# Shaping a Helical Minibinder for a Thioredoxin Domain-Containing Protein

Target, a bacterial thioredoxin domain-containing protein: MNKISKKFKFLLILLAFNLYADTLPNGFLKSMDKKKVDLFQAINGDFTVINFWFLACEPCKKEMIYLSDYNTKYSKYGFKVLSINTDNARTLNKVKPFVNSQNYSFPVLLDPKSLYFRKIGAKVCPYLLVVNDKGEIISRRSGYNPGDEIKLEQEIVSMLFSRISSDTTLVDSSIINILNTVNPQNK

Starting design, a 94-residue minibinder: SEELEEQIKEILALIAIFFGIIFPELKENGDEELAEDFAKIFEAFLSGEGDEEEILKKLEELIKKAKDERIQRKISFLHAAVELYFKLKKRAKQ

The two are predicted to dock like this:
């Protein structure tokens, strides 16, 4: 059997896997003001970080300080954070006062029955998704250790680099070749 | 660590490519003075002669002077990438 045939079959399997990409399931969640939010509309072609948390999750809240900074810092480049709270009916009434006291730069949505949390296959908080501008989940992370926020920031910068670099009117062909080399390596 | 060194190399490569994009755009827009200032900042960054605070401050000054919104946005993003590079460098020394 010829090596090209084997590599071609492997490539077709990879292409088929791409056709079934890990797409963010659509969902309607309520905002802190009880408004219904369509998650796909909320993404709106941005690169998005979605985190899942509850009030008693101290590592979640530590991470969210950095997520608020990144939301402010990178929003003008087509990036946002959407935060999903999983507190149940027993603690849900304490969520809005807490969020108001923190002045987070991102919206907080509510998943009090954890239906969406389970639908995405998450089991433990902190849980974090990185979602591209097509609504595909490109990174999943469970837990938070100090320093993980720096790795996340680099992922954000790398994703936005392709978008920012393509927004140019004057690009030498040699520069375009360099950009293509860097972008495939980062993916 | 090896992972951290790879991250530093990756962000440094992105910073170099941003220079290659922004500098010609500044010259093409007739922003000759800004292009010269930008080149001096990049030389200081590559040589290691400028400290982090000075490099970032000079980039902030360029952002305020940039007239073209698209170029301004690119310099702003470069500022964020340079800041991240320094965070990674500091972490690598620990």
């Amino acid at each position: 059997m010829n090596k090209i045939s084997k590599k071609f079959k492997f490539l077709l399997i990879l292409l088929a896997f791409n056709l079934y990409a890990d797409t963010l399931p659509n969902g309607f969640l309520k905002s802190m003001d009880k408004k219904k939010v369509d998650l796909f509309q909320a993404i709106n072609g941005d690169f998005t970080v979605i985190n899942f948390w509850f009030l008693a999750c101290e590592p979640c809240k530590k991470e969210m300080i950095y997520l608020s900074d990144y939301n402010t810092k990178y929003s003008k480049y087509g990036f946002k954070v959407l935060s999903i709270n999983t507190d149940n009916a027993r603690t849900l009434n304490k969520v809005k006062p807490f969020v108001n006291s923190q002045n987070y730069s991102f919206p907080v949505l509510l998943d009090p029955k954890s239906l969406y949390f389970r639908k995405i296959g998450a089991k433990v908080c902190p849980y974090l998704l990185v979602v591209n501008d097509k609504g595909e989940i490109i990174s999943r992370r469970s837990g938070y250790n100090p320093g993980d926020e720096i790795k996340l920031e680099q992922e954000i910068v790398s994703m936005l680099f392709s978008r920012i670099s393509s927004d140019t009117t004057l690009v030498d062909s040699s520069i375009i070749n360099i950009l293509n080399t860097v972008n495939p390596q980062n993916k | 660590s090896e992972e951290l060194e790879e991250q530093i190399k990756e962000i440094l490569a992105l910073i170099a490519i941003f220079f290659g994009i922004i500098f010609p755009e500044l010259k093409e827009n007739g922003d000759e003075e800004l292009a010269e200032d930008f080149a001096k900042i990049f030389e200081a960054f590559l040589s290691g002669e400028g400290d982090e605070e000075e490099i970032l401050k000079k980039l902030e000054e360029l952002i305020k002077k940039a007239k073209d919104e698209r170029i301004q946005r690119k310099i702003s993003f470069l500022h964020a990438a340079v800041e991240l590079y320094f965070k990674l460098k500091k972490r690598a020394k620990q």

The site centers on a hydrophobic patch formed by target Tyr74, Tyr77, Val157, Leu160, Phe161 and Ile164, bordered by the charged Lys73, Lys151 and Glu153. The binder meets it with helices 1 and 4. All structures and binding effects here are predicted by a model, and none was measured. Each variant is made from the baseline, the best design so far, and compared with it.

## The central patch and its rim

The first variant combines I21A, E28G and F77I. Binder Ile21 starts against target Ser165 and Thr168, Glu28 against target Leu170, and Phe77 across the whole patch. Predicted affinity falls sharply. The binder shifts, and its Ile77 reaches neither target tyrosine. This β-branched side chain may fit poorly, though the other replacements could share the blame.

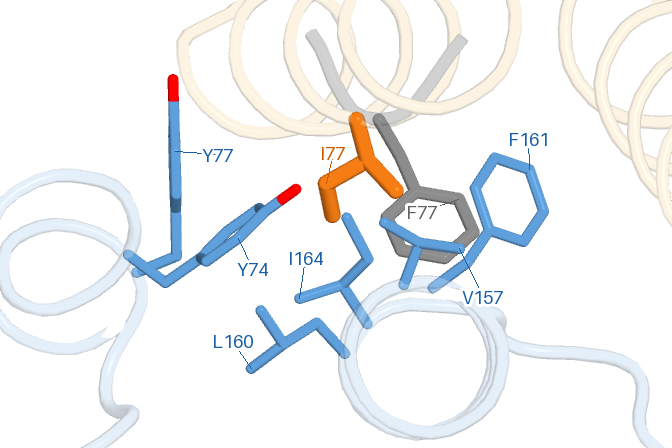
F77I among target Tyr74, Tyr77 and Phe161, with the old side chain gray, the new one orange and target residues blue. Each close-up shows one of several predicted models, with close polar atoms joined by dashes; the text follows the consensus of the predictions, so the two can differ.

Next come I11S, E28D and R73E. Binder Ile11 grazes target Gln154 and Val157, Glu28 rests on target Leu170, and Arg73 touches target Tyr77 while pairing with Asp167. The set is predicted to be helpful and becomes the baseline. The Asp167 salt bridge disappears, but a shifted pose brings binder Phe18 onto target Val157, and binder Ile21 and Ile22 onto target Phe161. The added hydrophobic packing plausibly outweighs the lost polar contacts.

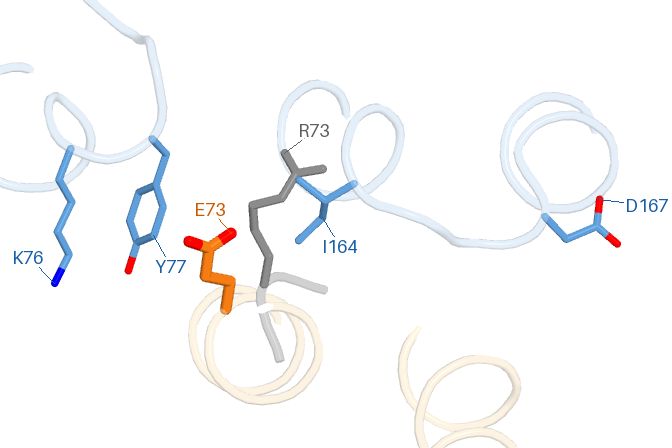
R73E near target Lys76, Tyr77 and Asp167.

L14I and F18Q alter binder Leu14, which skims target Ser158, and binder Phe18, which lies on target Val157 and Phe161. The variant ranks far worse. Binder Ile14 gains packing, but Ile21 and Ile22 leave target Phe161 as the pose moves. Polar glutamine probably covers this greasy surface poorly.

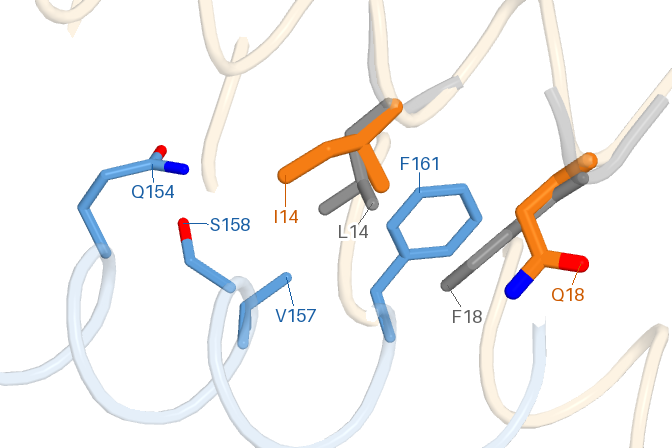
L14I and F18Q near target Val157 and Phe161, with the old binder laid onto the new pose.

## Helix 4 along the charged border

R70W, E83W and L88Y put aromatic rings on helix 4. Binder Arg70 brushes target Ile164, Glu83 pairs with target Lys73, and Leu88 meets target Ile150. The result is a large predicted loss. The model cannot place this binder reliably, so a broken salt bridge and excess bulk are only possible causes.

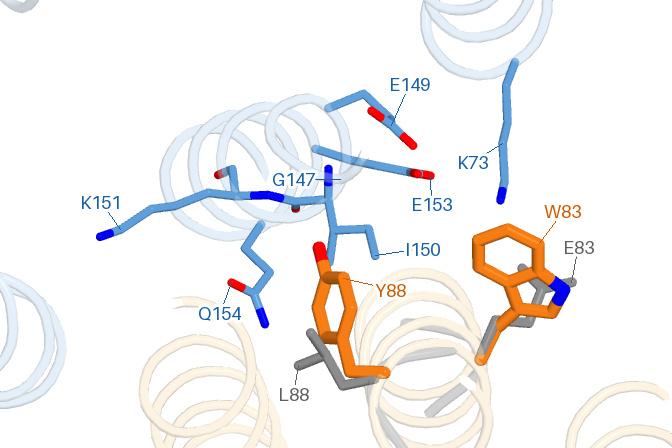
E83W and L88Y near target Lys73 and Ile150, with the variant laid onto the earlier pose.

Another variant carries L14P, E25R and L84F. Binder Leu14 lies near target Ser158, Glu25 has no lasting partner, and Leu84 sits against target Ile150, Glu153 and Gln154. The modelled interaction gets much weaker. No dependable pose emerges. Proline may disrupt helix 1, but its effect is not isolated.

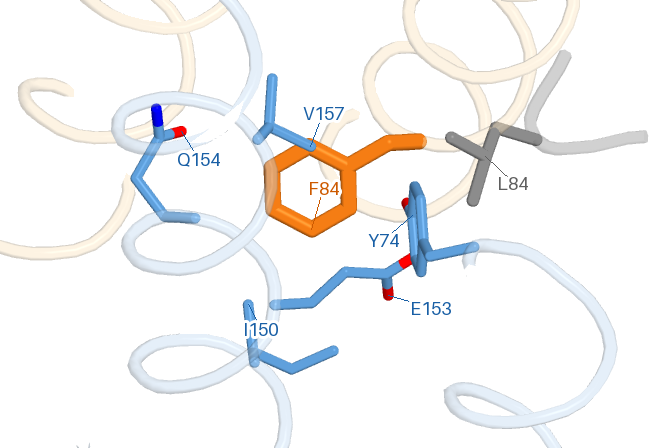
L84F beside target Ile150, Glu153 and Gln154.

## Around target Phe161 and the flanking loops

F18Q is now paired with S76E, replacing the binder ring on target Val157 and Phe161 and a serine that grazes target Tyr77. Predicted affinity drops steeply. Binder Glu76 forms a salt bridge with target Lys76, but Gln18 misses target Val157 and Ile22 leaves target Phe161. A new charge pair apparently cannot make up for that packing.

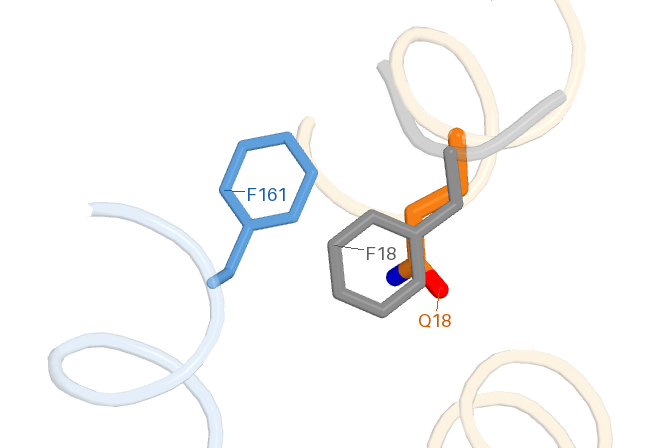
F18Q beside target Phe161, with the old binder laid onto the new pose.

E6D, L14F and I17T change binder positions with little contact: only Leu14 lightly touches target Ser158. Together they are predicted to be very harmful. Binder Phe14 and Thr17 reach target Phe161, while binder Ile22 and Lys74 lose it. The new contacts seem to come at the cost of the existing arrangement.

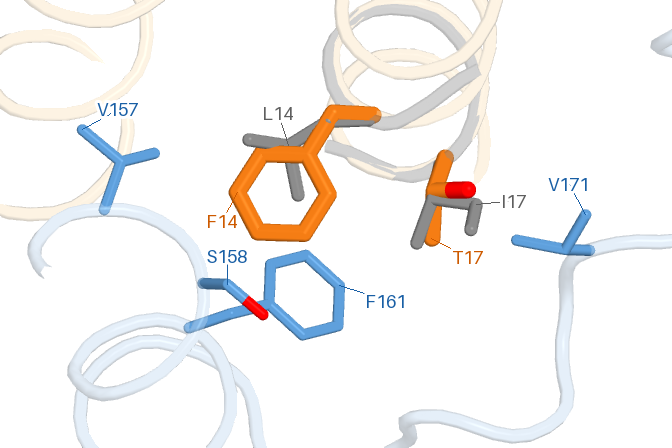
I17T and L14F near target Ser158 and Phe161, with the old binder laid onto the new pose.

L14I and I21N replace the binder leucine near target Ser158 and an isoleucine resting on target Phe161 and Val171. This variant ranks worse. Binder Asn21 hydrogen-bonds to target Thr168, but neither it nor Ile22 covers target Phe161 in the shifted pose, probably a poor trade.

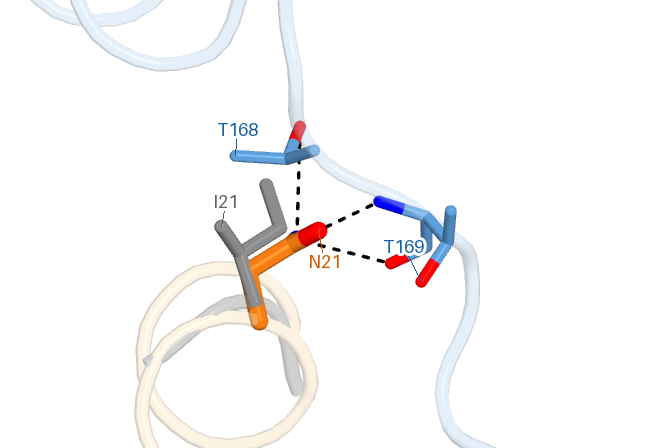
I21N near target Thr168 and Thr169, with the old binder laid onto the new pose.

F18A, A80L and R91V span both helices. Binder Phe18 covers target Val157 and Phe161, Ala80 skims target Lys73, Tyr74 and Val157, and Arg91 hydrogen-bonds to the backbone of target Pro146. A large predicted loss follows. Binder Leu80 reaches both target tyrosines, yet the pose moves and Ala18 misses target Val157. Alanine may be too small to stand in for the ring.

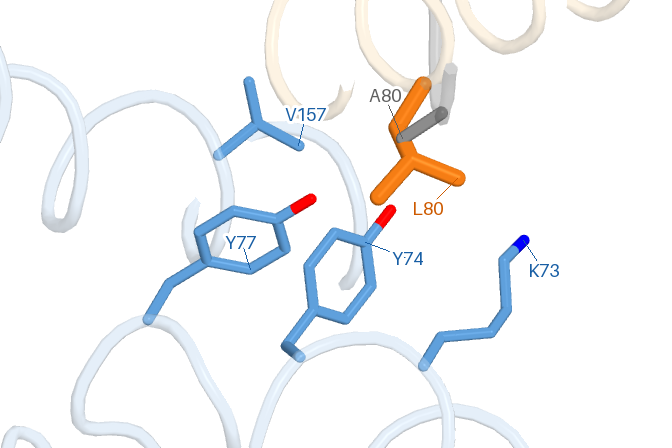
A80L among target Lys73, Tyr74, Tyr77 and Val157.

L14F with F18I moves the binder's ring from target Val157 and Phe161 to the position near target Ser158. The pair is predicted to be harmless, but brings no gain and is not kept. The pose holds, with binder Phe14 on target Val157 and binder Ile18 on target Phe161. These residues, a helical turn apart, appear to share the old ring's job.

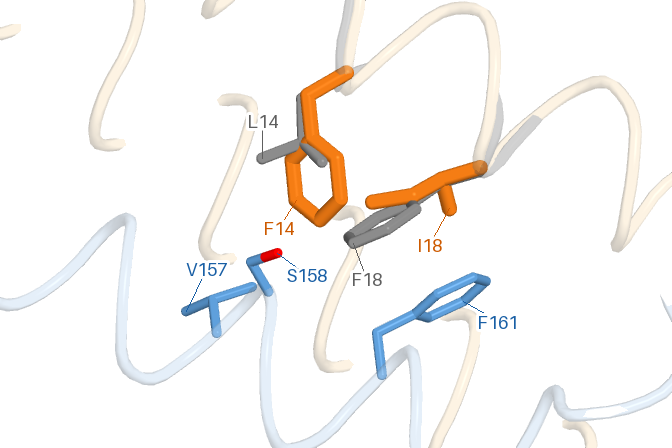
F18I and L14F near target Val157 and Phe161, with the old binder laid onto the new pose.

L14K, E73D and K87L come next. Binder Leu14 brushes target Ser158, Glu73 leans on target Tyr77, and Lys87 grazes target Ile150 and Glu153. The modelled interaction becomes far weaker. Without a trustworthy pose, contacts cannot explain why.

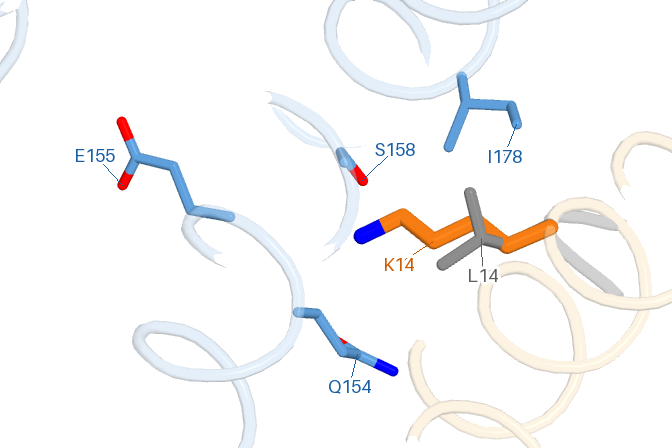
L14K near target Gln154 and Ser158, with the variant laid onto the earlier pose.

F18I, R70V and R91W replace the binder ring on target Val157 and Phe161 and the arginines by target Ile164 and Pro146. The variant ranks far worse. Binder Trp91 lies against target Pro146, Gly147 and Ile150, but the pose shifts and binder Ile22 and Lys74 leave target Phe161. Perhaps Ile18 needs a ring at position 14, or the tryptophan pulls the binder aside.

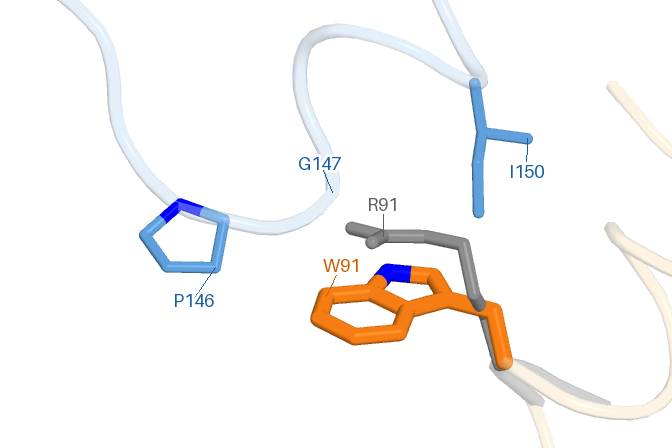
R91W near target Pro146, Gly147 and Ile150, with the old binder laid onto the new pose.

## Helix 4 over the central patch

K74M and F77L alter binder Lys74, which lies along target Phe161, Ile164 and Ser165, and binder Phe77, which contacts target Tyr77, Val157, Leu160, Phe161 and Ile164. Predicted affinity rises, and this variant becomes the baseline. Binder Met74 keeps lysine's partners, Leu77 trades target Ile164 for Tyr74, and binder Arg70 gains hydrogen bonds to the backbone of target Ile164 and Ser165. Methionine offers similar reach without a charge, which probably suits this nonpolar surface. Leucine branches farther from the backbone than isoleucine and may fit more easily. Neither replacement can be credited alone.

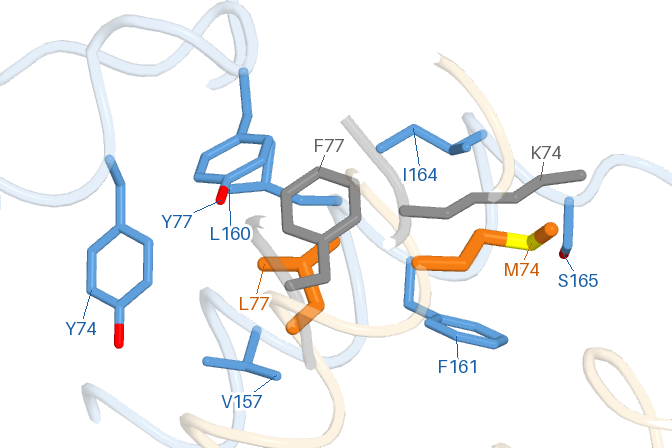
F77L and K74M against target Tyr74, Tyr77, Phe161 and Ile164.

## The periphery

Q7K and N29A change binder Gln7, which touches target Lys151, and binder Asn29, which has no stable partner. Predicted affinity is about level, and the baseline stands. Binder Lys7 loses contact while Glu10 pairs with target Lys151, possibly compensating.

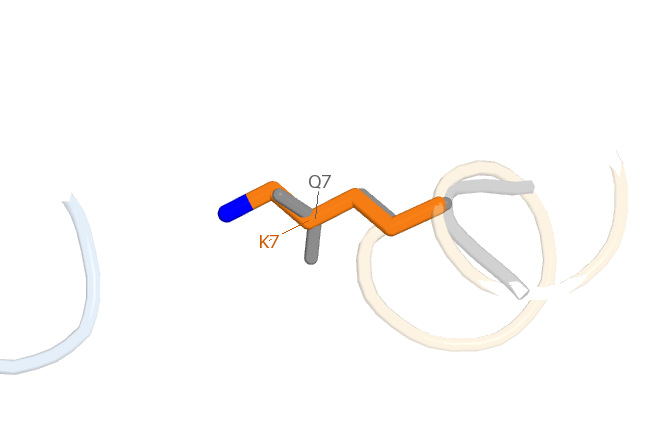
Q7K with the old binder laid onto the new pose and no target residue close enough to draw.

L14I and N29A replace the binder leucine skimming target Gln154 and Ser158 and the same free asparagine. The variant ranks about the same and is set aside. Its contacts are unchanged, as might be expected of mild changes at the edge.

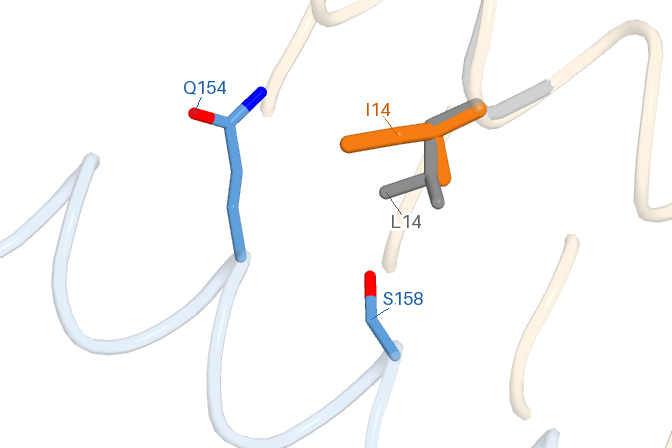
L14I near target Gln154 and Ser158, with the old binder laid onto the new pose.

D28K and K87R alter binder Asp28, which lacks a regular contact, and binder Lys87, which grazes target Ile150 and Glu153. The pair is predicted to be neutral and is not carried forward. Binder Arg87 forms a salt bridge with target Glu153 but also approaches target Lys73, so attraction and repulsion may cancel.

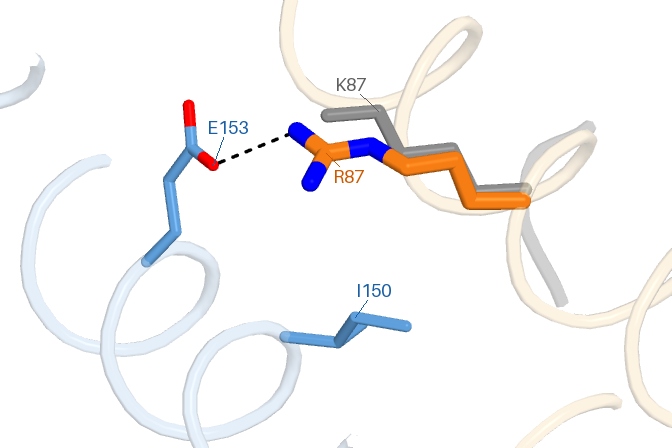
K87R beside target Ile150 and Glu153.

## The whole interface

The best design carries I11S, E28D, R73E, K74M and F77L. It ranks far better than the start, and its interface is predicted with confidence.

Final sequence: SEELEEQIKESLALIAIFFGIIFPELKDNGDEELAEDFAKIFEAFLSGEGDEEEILKKLEELIKKAKDERIQEMISLLHAAVELYFKLKKRAKQ

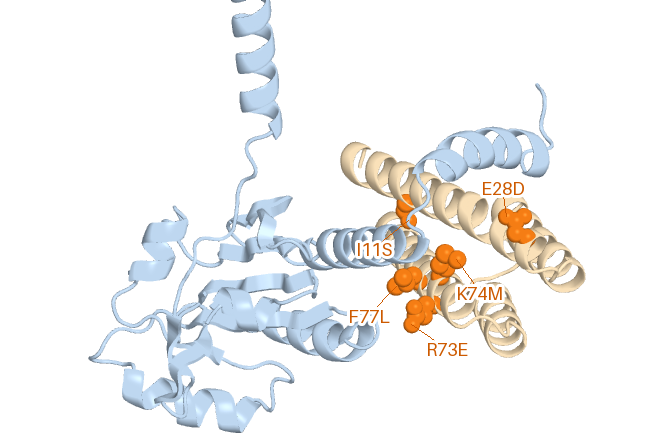
The final complex, with the target pale blue, the binder pale orange and side chains that differ from the start as orange spheres.

The predictions favor hydrophobic cover around target Phe161, supplied by binder Phe18, Ile21, Ile22 and Met74, with Leu77 extending to target Tyr74 and Tyr77. Binder position 18 suits a large nonpolar side chain, and isoleucine is tolerated there only in the variant that also has Phe14. Binder Leu84 and Leu88 continue the packing toward target Gln154 and Ile150. Polar contacts frame this core: binder Ser11 with target Gln154, binder Arg70 with the target backbone, and binder Glu83 with target Lys73.

The predictions disfavor variants with small or polar residues at binder positions 18 and 21, proline within helix 1, or new edge contacts that come with lost packing on target Phe161. Because the replacements are tested in groups, these preferences remain inferences.